# Tuning a minibinder against a (2Fe-2S)-binding protein

The target is a (2Fe-2S)-binding protein from Pseudomonadota: MPIVHMTVPSGKRIELEVKTGTPIMRAAVDAGTEGIIGECGGAAMCGTCHVLVDEAWLDRLPLMSQNEDDMLECTAVPRQANSRLSCQLRMTEELEGLELTLPERQR

The starting design is a 69-residue minibinder: GRKEKLRRERRRLREDREEYRRRFEEAAERGEEALREFFEELAEEAGLTEDPEFRYAFFYNYFRIHILQ

Co-folded model of the target and the binder:
């Protein structure tokens, strides 16, 4: 099962198992991950699944949709160049080992 | 571009925060349809995608996170 590495707001590093095809946010919510809310269930309808993507991984991510791009302007912690919504990142084998950091808050 | 319209809309909402909070509260009190109409006006000014459900979600969350706090 593919693994995502996450640094949560406390600074703790965790490993999150994410089945291929599953949005990373859904797996994080189901696992009870500190620091992610995911209110909209993965439809890019909220800004509460904000993650910061490690620089080494940026060029390997899928292109951002118009909805995601707009919703990133809504996040509680201001968007950065490496900001994504984890509900829009579906796990693939190519993303095995993906490194993410959660922002200090989602609201 | 598109981002410019959205940034202008956000600036307007921030600069007139109390007025927009009041308008939100009035619309919400009248019900969901009134709130959707209010958000549609804002979404059109901001140049958001034409998906009504997305437009509602965007401004509902924007108000919760940045205006009503």
């Amino acid at each position: 099962m593919p693994i995502v590495h996450m640094t949560v707001p406390s600074g703790k590093r965790i490993e999150l198992e994410v089945k291929t095809g599953t949005p990373i946010m859904r797996a994080a919510v189901d696992a009870g991950t500190e620091g992610i809310i995911g209110e909209c269930g993965g439809a890019a309808m909220c800004g509460t699944c904000h993650v910061l993507v490690d620089e080494a991984w940026l060029d390997r991510l899928p292109l951002m949709s118009q909805n995601e791009d707009d919703m990133l302007e809504c996040t509680a912690v201001p968007r950065q160049a490496n900001s994504r919504l984890s509900c829009q990142l579906r796990m693939t084998e190519e993303l095995e080992g993906l490194e993410l950091t959660l922002p200090e808050r989602q609201r | 571009g598109r981002k410019e319209k959205l940034r202008r809309e956000r600036r307007r909402l921030r600069e007139d925060r109390e007025e927009y909070r009041r308008r939100f509260e009035e619309a919400a009190e009248r019900g969901e349809e009134a709130l959707r109409e209010f958000f549609e006006e804002l979404a059109e000014e901001a140049g958001l995608t034409e998906d009504p459900e997305f437009r509602y979600a965007f401004f509902y969350n924007y108000f919760r996170i940045h205006i009503l706090q």

The binder's helix 1 sets Arg2, Lys3 and Arg10 against the target's acidic Asp69, Asp70 and Glu73. Its helix 4 lays Phe54 and Phe58 over the target's Met71 and neighbors, while Asn61 and His66 hydrogen-bond to target backbone.

All structures and outcomes here are computed, not measured. Each design is made from, and compared with, the best so far, called the template.

## Phe54Tyr

Q: The binder's Phe54 rests on the target's Met45, Asn67, Asp70 and Met71. Does Phe54Tyr make a weaker binder?

A: Yes, much weaker in the prediction, with no reliable pose. The added hydroxyl may be hard to accommodate against the methionines.

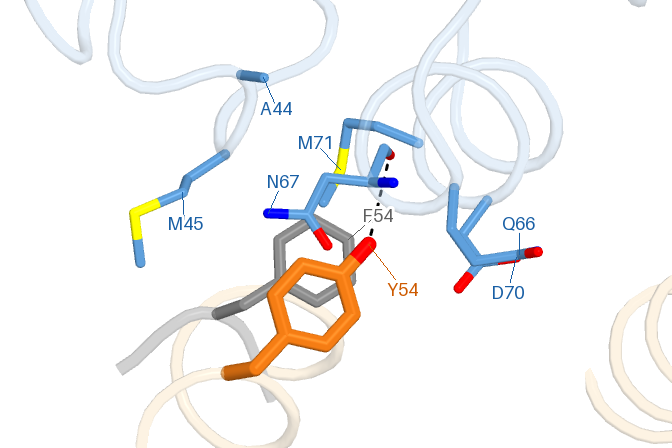
Phe54Tyr near target Met45, Asn67, Asp70 and Met71, with the old side chain gray, the new orange and target residues blue. Only one of the repeated predictions is pictured each time, with dashes for its possible hydrogen bonds; only those that persist from model to model count as bonds in the text.

## Phe54Lys

Q: I hope you don't mind my asking, but does Phe54Lys, at that same contact, reduce the binder's hold?

A: Yes, the predicted hold falls sharply, and placement becomes uncertain. A charged, flexible chain probably cannot replace the ring's packing.

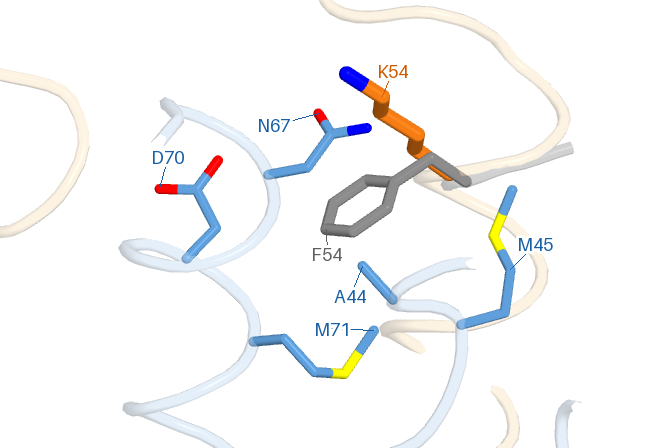
Phe54Lys overlaid on the template's pose, near target Met45, Asp70 and Met71.

## Asn61Arg

Q: The binder's Asn61 hydrogen-bonds to the target's Met45 backbone and touches Cys46. Is binding gained or reduced with Asn61Arg?

A: Reduced, as modelled, and no dependable pose emerges. Arginine may be too long to reproduce asparagine's close backbone contact.

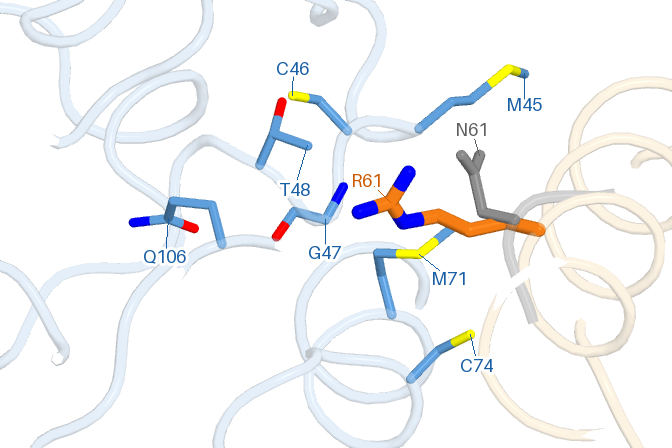
Asn61Arg near target Met45, Cys46 and Gly47.

## Tyr62Phe

Q: The binder's Tyr62 lies against the target's Cys74. Does Tyr62Phe give better affinity than the template has?

A: Yes, better predicted affinity, and this becomes the template. Phe62 keeps the Cys74 contact, and the binder's Arg7 gains a salt bridge with target Glu73. Dropping the hydroxyl may suit this nonpolar contact.

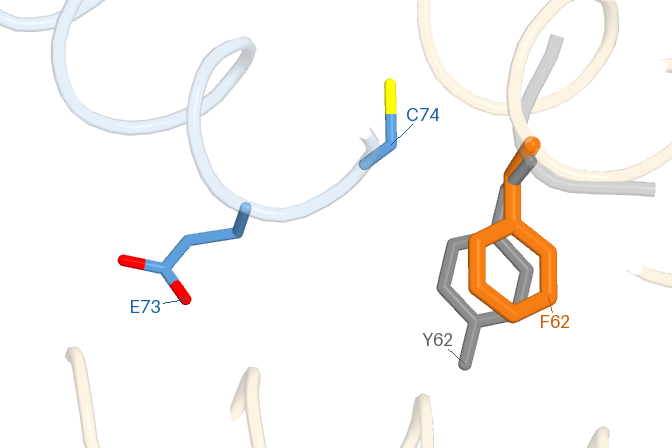
Tyr62Phe near target Glu73 and Cys74.

## Phe54Tyr with Phe62 in place

Q: The binder's Phe54 now meets the target's Asn67, Asp70 and Met71. Is Phe54Tyr an upgrade here?

A: No, it is a large predicted downgrade, again without a trustworthy pose. The hydroxyl seems unwelcome in either background.

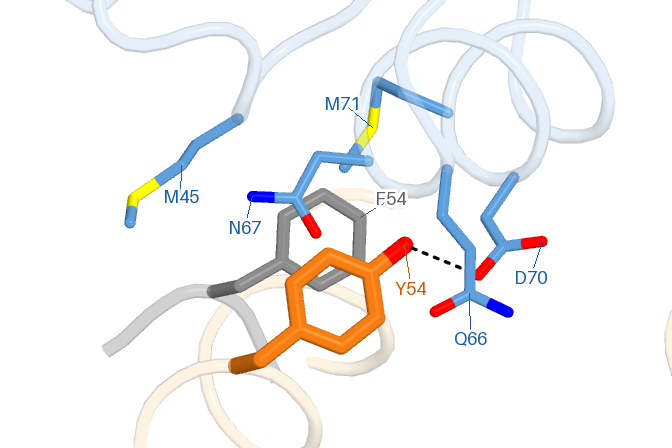
Phe54Tyr near target Asn67, Asp70 and Met71.

## Glu50Asn + His66Asp

Q: The binder's loop residue Glu50 touches the target's Gln66, near the like-charged Asp70. Its His66 hydrogen-bonds to the backbone of target Cys74 and Thr75. Does Glu50Asn + His66Asp weaken binding?

A: Yes, greatly by prediction, leaving the pose unresolved. Aspartate cannot normally donate histidine's hydrogen bonds, a plausible cause, though neither mutation is tested alone.

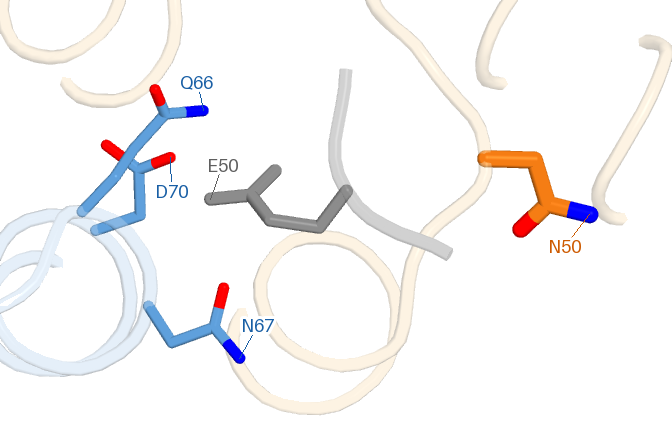
Glu50Asn overlaid on the template's pose, near target Gln66, Asn67 and Asp70.

## Leu42Ile + Asp51Asn

Q: The binder's Leu42, in helix 3, and Asp51, in a loop, have no consistent target contacts. May I ask whether Leu42Ile + Asp51Asn loosens the hold?

A: Yes, the modelled hold is far looser, with no convincing placement. The contacts do not explain this; the binder's own shape may be disturbed.

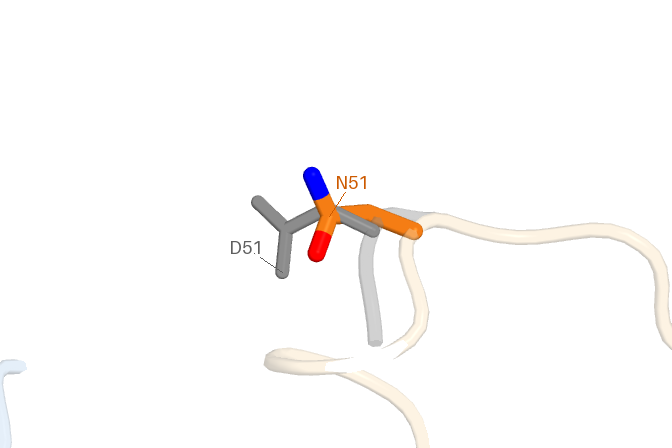
Asp51Asn, with no target residue close enough to draw.

## Glu50Tyr + His66Leu

Q: The binder's Glu50 still touches target Gln66, and its His66 bonds to target backbone. Is binding gained or reduced with Glu50Tyr + His66Leu?

A: Heavily reduced in the computation, with no settled pose. Leucine's side chain cannot hydrogen-bond, but Tyr50 could also be responsible.

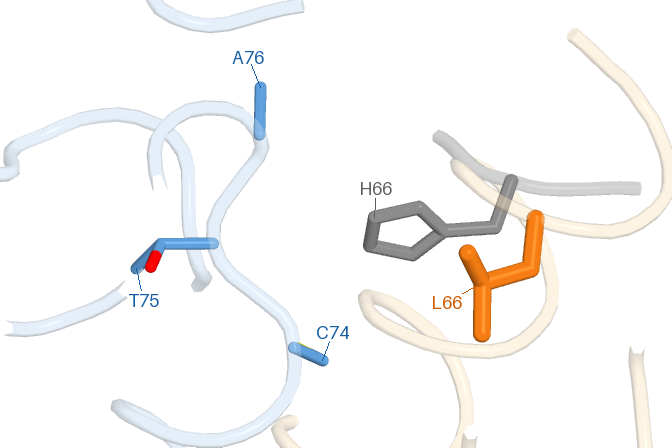
His66Leu overlaid on the template's pose, near target Cys74, Thr75 and Ala76.

## Ile65Ser

Q: The binder's Ile65, in helix 4, covers the target's Gly47 and Ala76. Does Ile65Ser give better affinity?

A: No, poorer predicted affinity. Ser65 only grazes target Cys74, Ala76 and Gln106. The binder's Arg2 and Asn61 gain hydrogen bonds, but its Leu6 and Arg7 lose target Glu73. Serine is probably too small and polar for this spot.

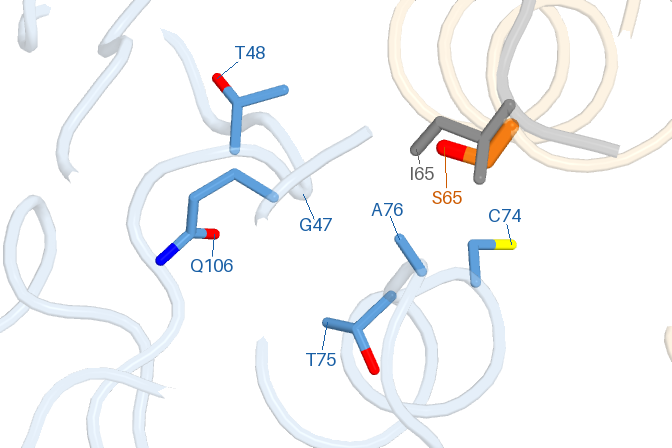
Ile65Ser near target Gly47, Cys74, Ala76 and Gln106.

## Lys3Arg + Phe54Met

Q: The binder's Lys3 pairs with target Asp69 and touches Glu73, while its Phe54 meets target Asn67, Asp70 and Met71. Is Lys3Arg + Phe54Met an upgrade?

A: No, it is a predicted downgrade. Arg3 keeps lysine's contacts, but Met54 misses Asp70, and the binder's Leu48 and Phe58 also lose some packing. This suggests the ring matters, although the mutations are not separated.

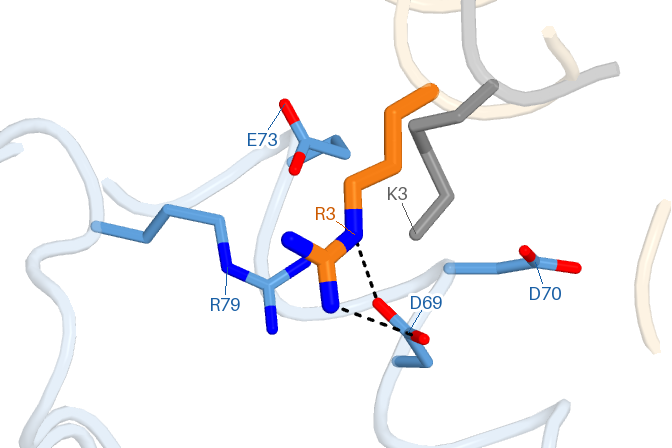
Lys3Arg near target Asp69, Asp70, Glu73 and Arg79.

## Glu9Gln + Arg64Leu

Q: The binder's Glu9, in helix 1, has no lasting target contact. Its Arg64 forms a salt bridge with target Glu39 but sits near the positive Arg107. Does Glu9Gln + Arg64Leu make a weaker binder?

A: No, a stronger one by prediction, and it becomes the template. Gln9 stays off the interface, while Leu64 nestles against Glu39 and Arg107. The binder's Arg2 and Asp51 gain hydrogen bonds to target Asn67, and its Asn61 to the Gly47 backbone, though some packing elsewhere is lost. Relieving repulsion may outweigh losing the salt bridge, but Gln9 could contribute too.

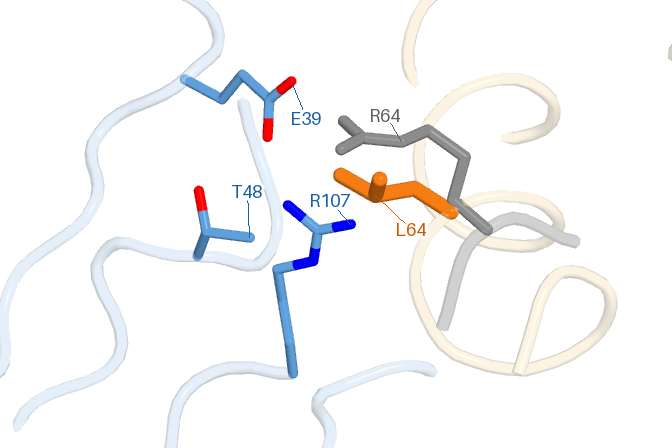
Arg64Leu near target Glu39, Thr48 and Arg107.

## Asn61Leu + His66Tyr

Q: The binder's Asn61 and His66 hydrogen-bond to the backbone of target Gly47 and Cys74, respectively. If I may ask, does Asn61Leu + His66Tyr reduce the hold?

A: Yes, the expected hold drops steeply, and the pose is uncertain. Leucine lacks the polar group and tyrosine puts its own farther out, so both bonds may be lost.

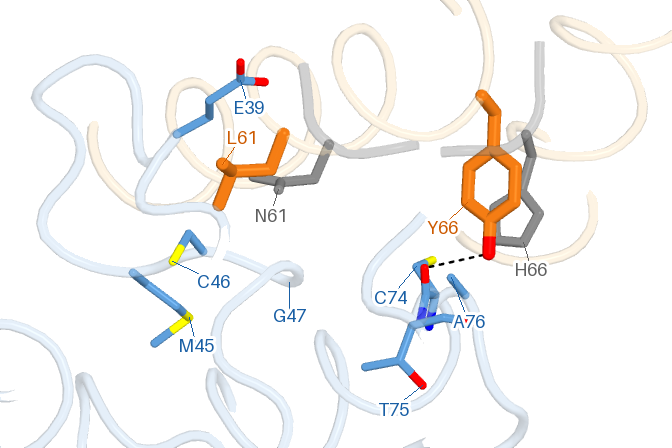
Asn61Leu + His66Tyr near target Cys46, Gly47 and Cys74.

## Tyr60Asn + Phe62Val

Q: The binder's Tyr60 leans on target Cys40, and its Phe62 now only brushes Cys74. Is binding gained or reduced with Tyr60Asn + Phe62Val?

A: Greatly reduced, as predicted by the calculation. Asn60 loses Cys40, Val62 still skims Cys74, and the binder's Lys3 and Arg10 lose salt bridges to target Asp70 and Glu73. Either ring may help seat helix 4.

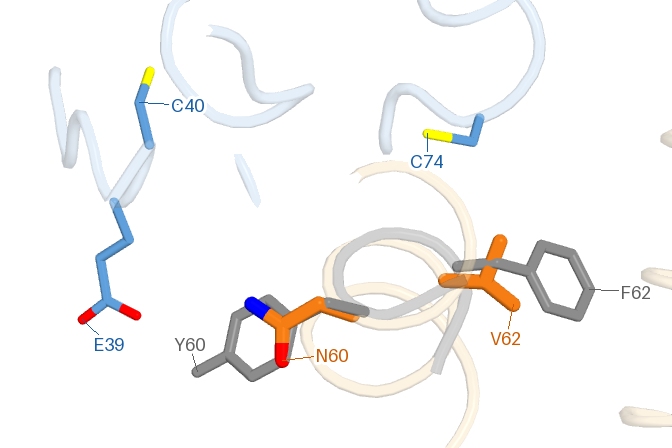
Tyr60Asn + Phe62Val near target Glu39, Cys40 and Cys74.

## Glu15Arg + Arg55Leu

Q: Neither the binder's Glu15, in helix 1, nor its Arg55, in helix 4, steadily touches the target. Does Glu15Arg + Arg55Leu give better affinity?

A: Yes, better computed affinity, and both mutations join the template. Neither new residue engages the target, so contacts leave the gain unexplained.

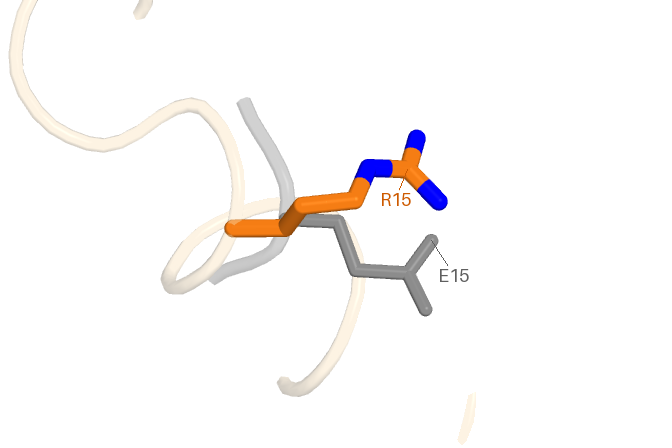
Glu15Arg, with no target residue within drawing range.

## Gln69Met

Q: The binder's C-terminal Gln69 just reaches the target's Arg107. Is Gln69Met an upgrade?

A: No, it is a sideways move in predicted binding, so the template stays. Met69 rests against Arg107, but this peripheral contact apparently adds little.

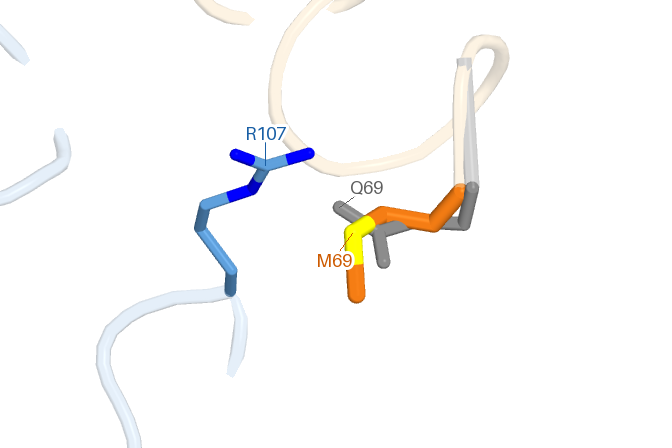
Gln69Met beside target Arg107.

## Leu6Asp + His66Val

Q: The binder's Leu6 touches target Asp70, and its His66 bonds to the Cys74 backbone. Does Leu6Asp + His66Val make a weaker binder?

A: Yes, far weaker as modelled, with no credible pose. Asp6 would face an acidic surface, and valine's side chain cannot hydrogen-bond; either could be the cause.

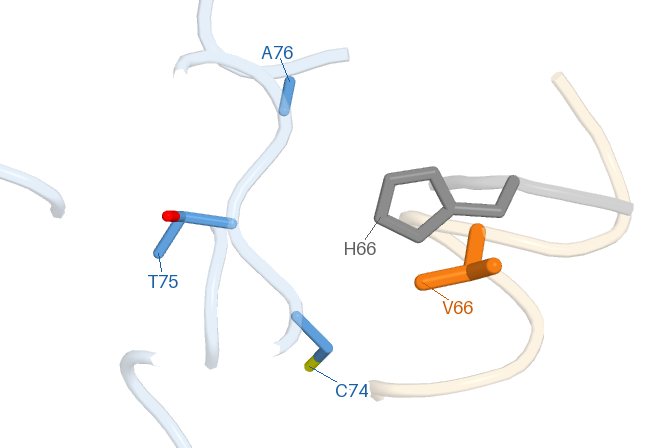
His66Val overlaid on the template's pose, near target Cys74, Thr75 and Ala76.

## The resulting design

The best design carries Glu9Gln + Glu15Arg + Arg55Leu + Tyr62Phe + Arg64Leu: GRKEKLRRQRRRLRRDREEYRRRFEEAAERGEEALREFFEELAEEAGLTEDPEFLYAFFYNFFLIHILQ

It is predicted to bind far better than the starting design, with a confidently modelled interface.

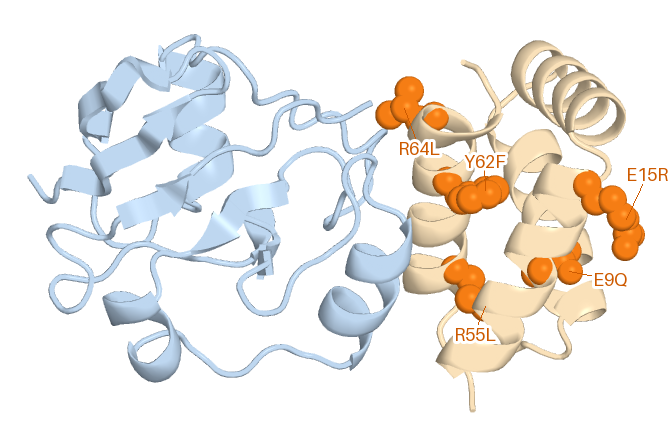
The final complex, with the target pale blue, the binder pale orange and side chains that differ from the start as orange spheres.

## What this target wants

The predictions favor positive residues at binder positions 2, 3, 7 and 10, facing the target's Asp69, Asp70 and Glu73. They also favor nonpolar packing from helix 4: Phe54 and Phe58 over target Met71, and a bulky Ile65 over Gly47 and Ala76. Phenylalanine is preferred to tyrosine at binder position 62. With less certainty, because they changed in pairs, Tyr60 suits target Cys40, and Leu64 suits the mixed charges of Glu39 and Arg107.

The binder's Asn61 and His66 supply hydrogen bonds to target backbone, and every design replacing either scores worse, although His66 never changes alone. The predictions argue against a hydroxyl or positive charge at binder position 54, a long charged chain at 61, a small polar residue at 65 and, tentatively, an acid at 6. Positions away from the interface also deserve care, since mutations there move predicted binding in both directions.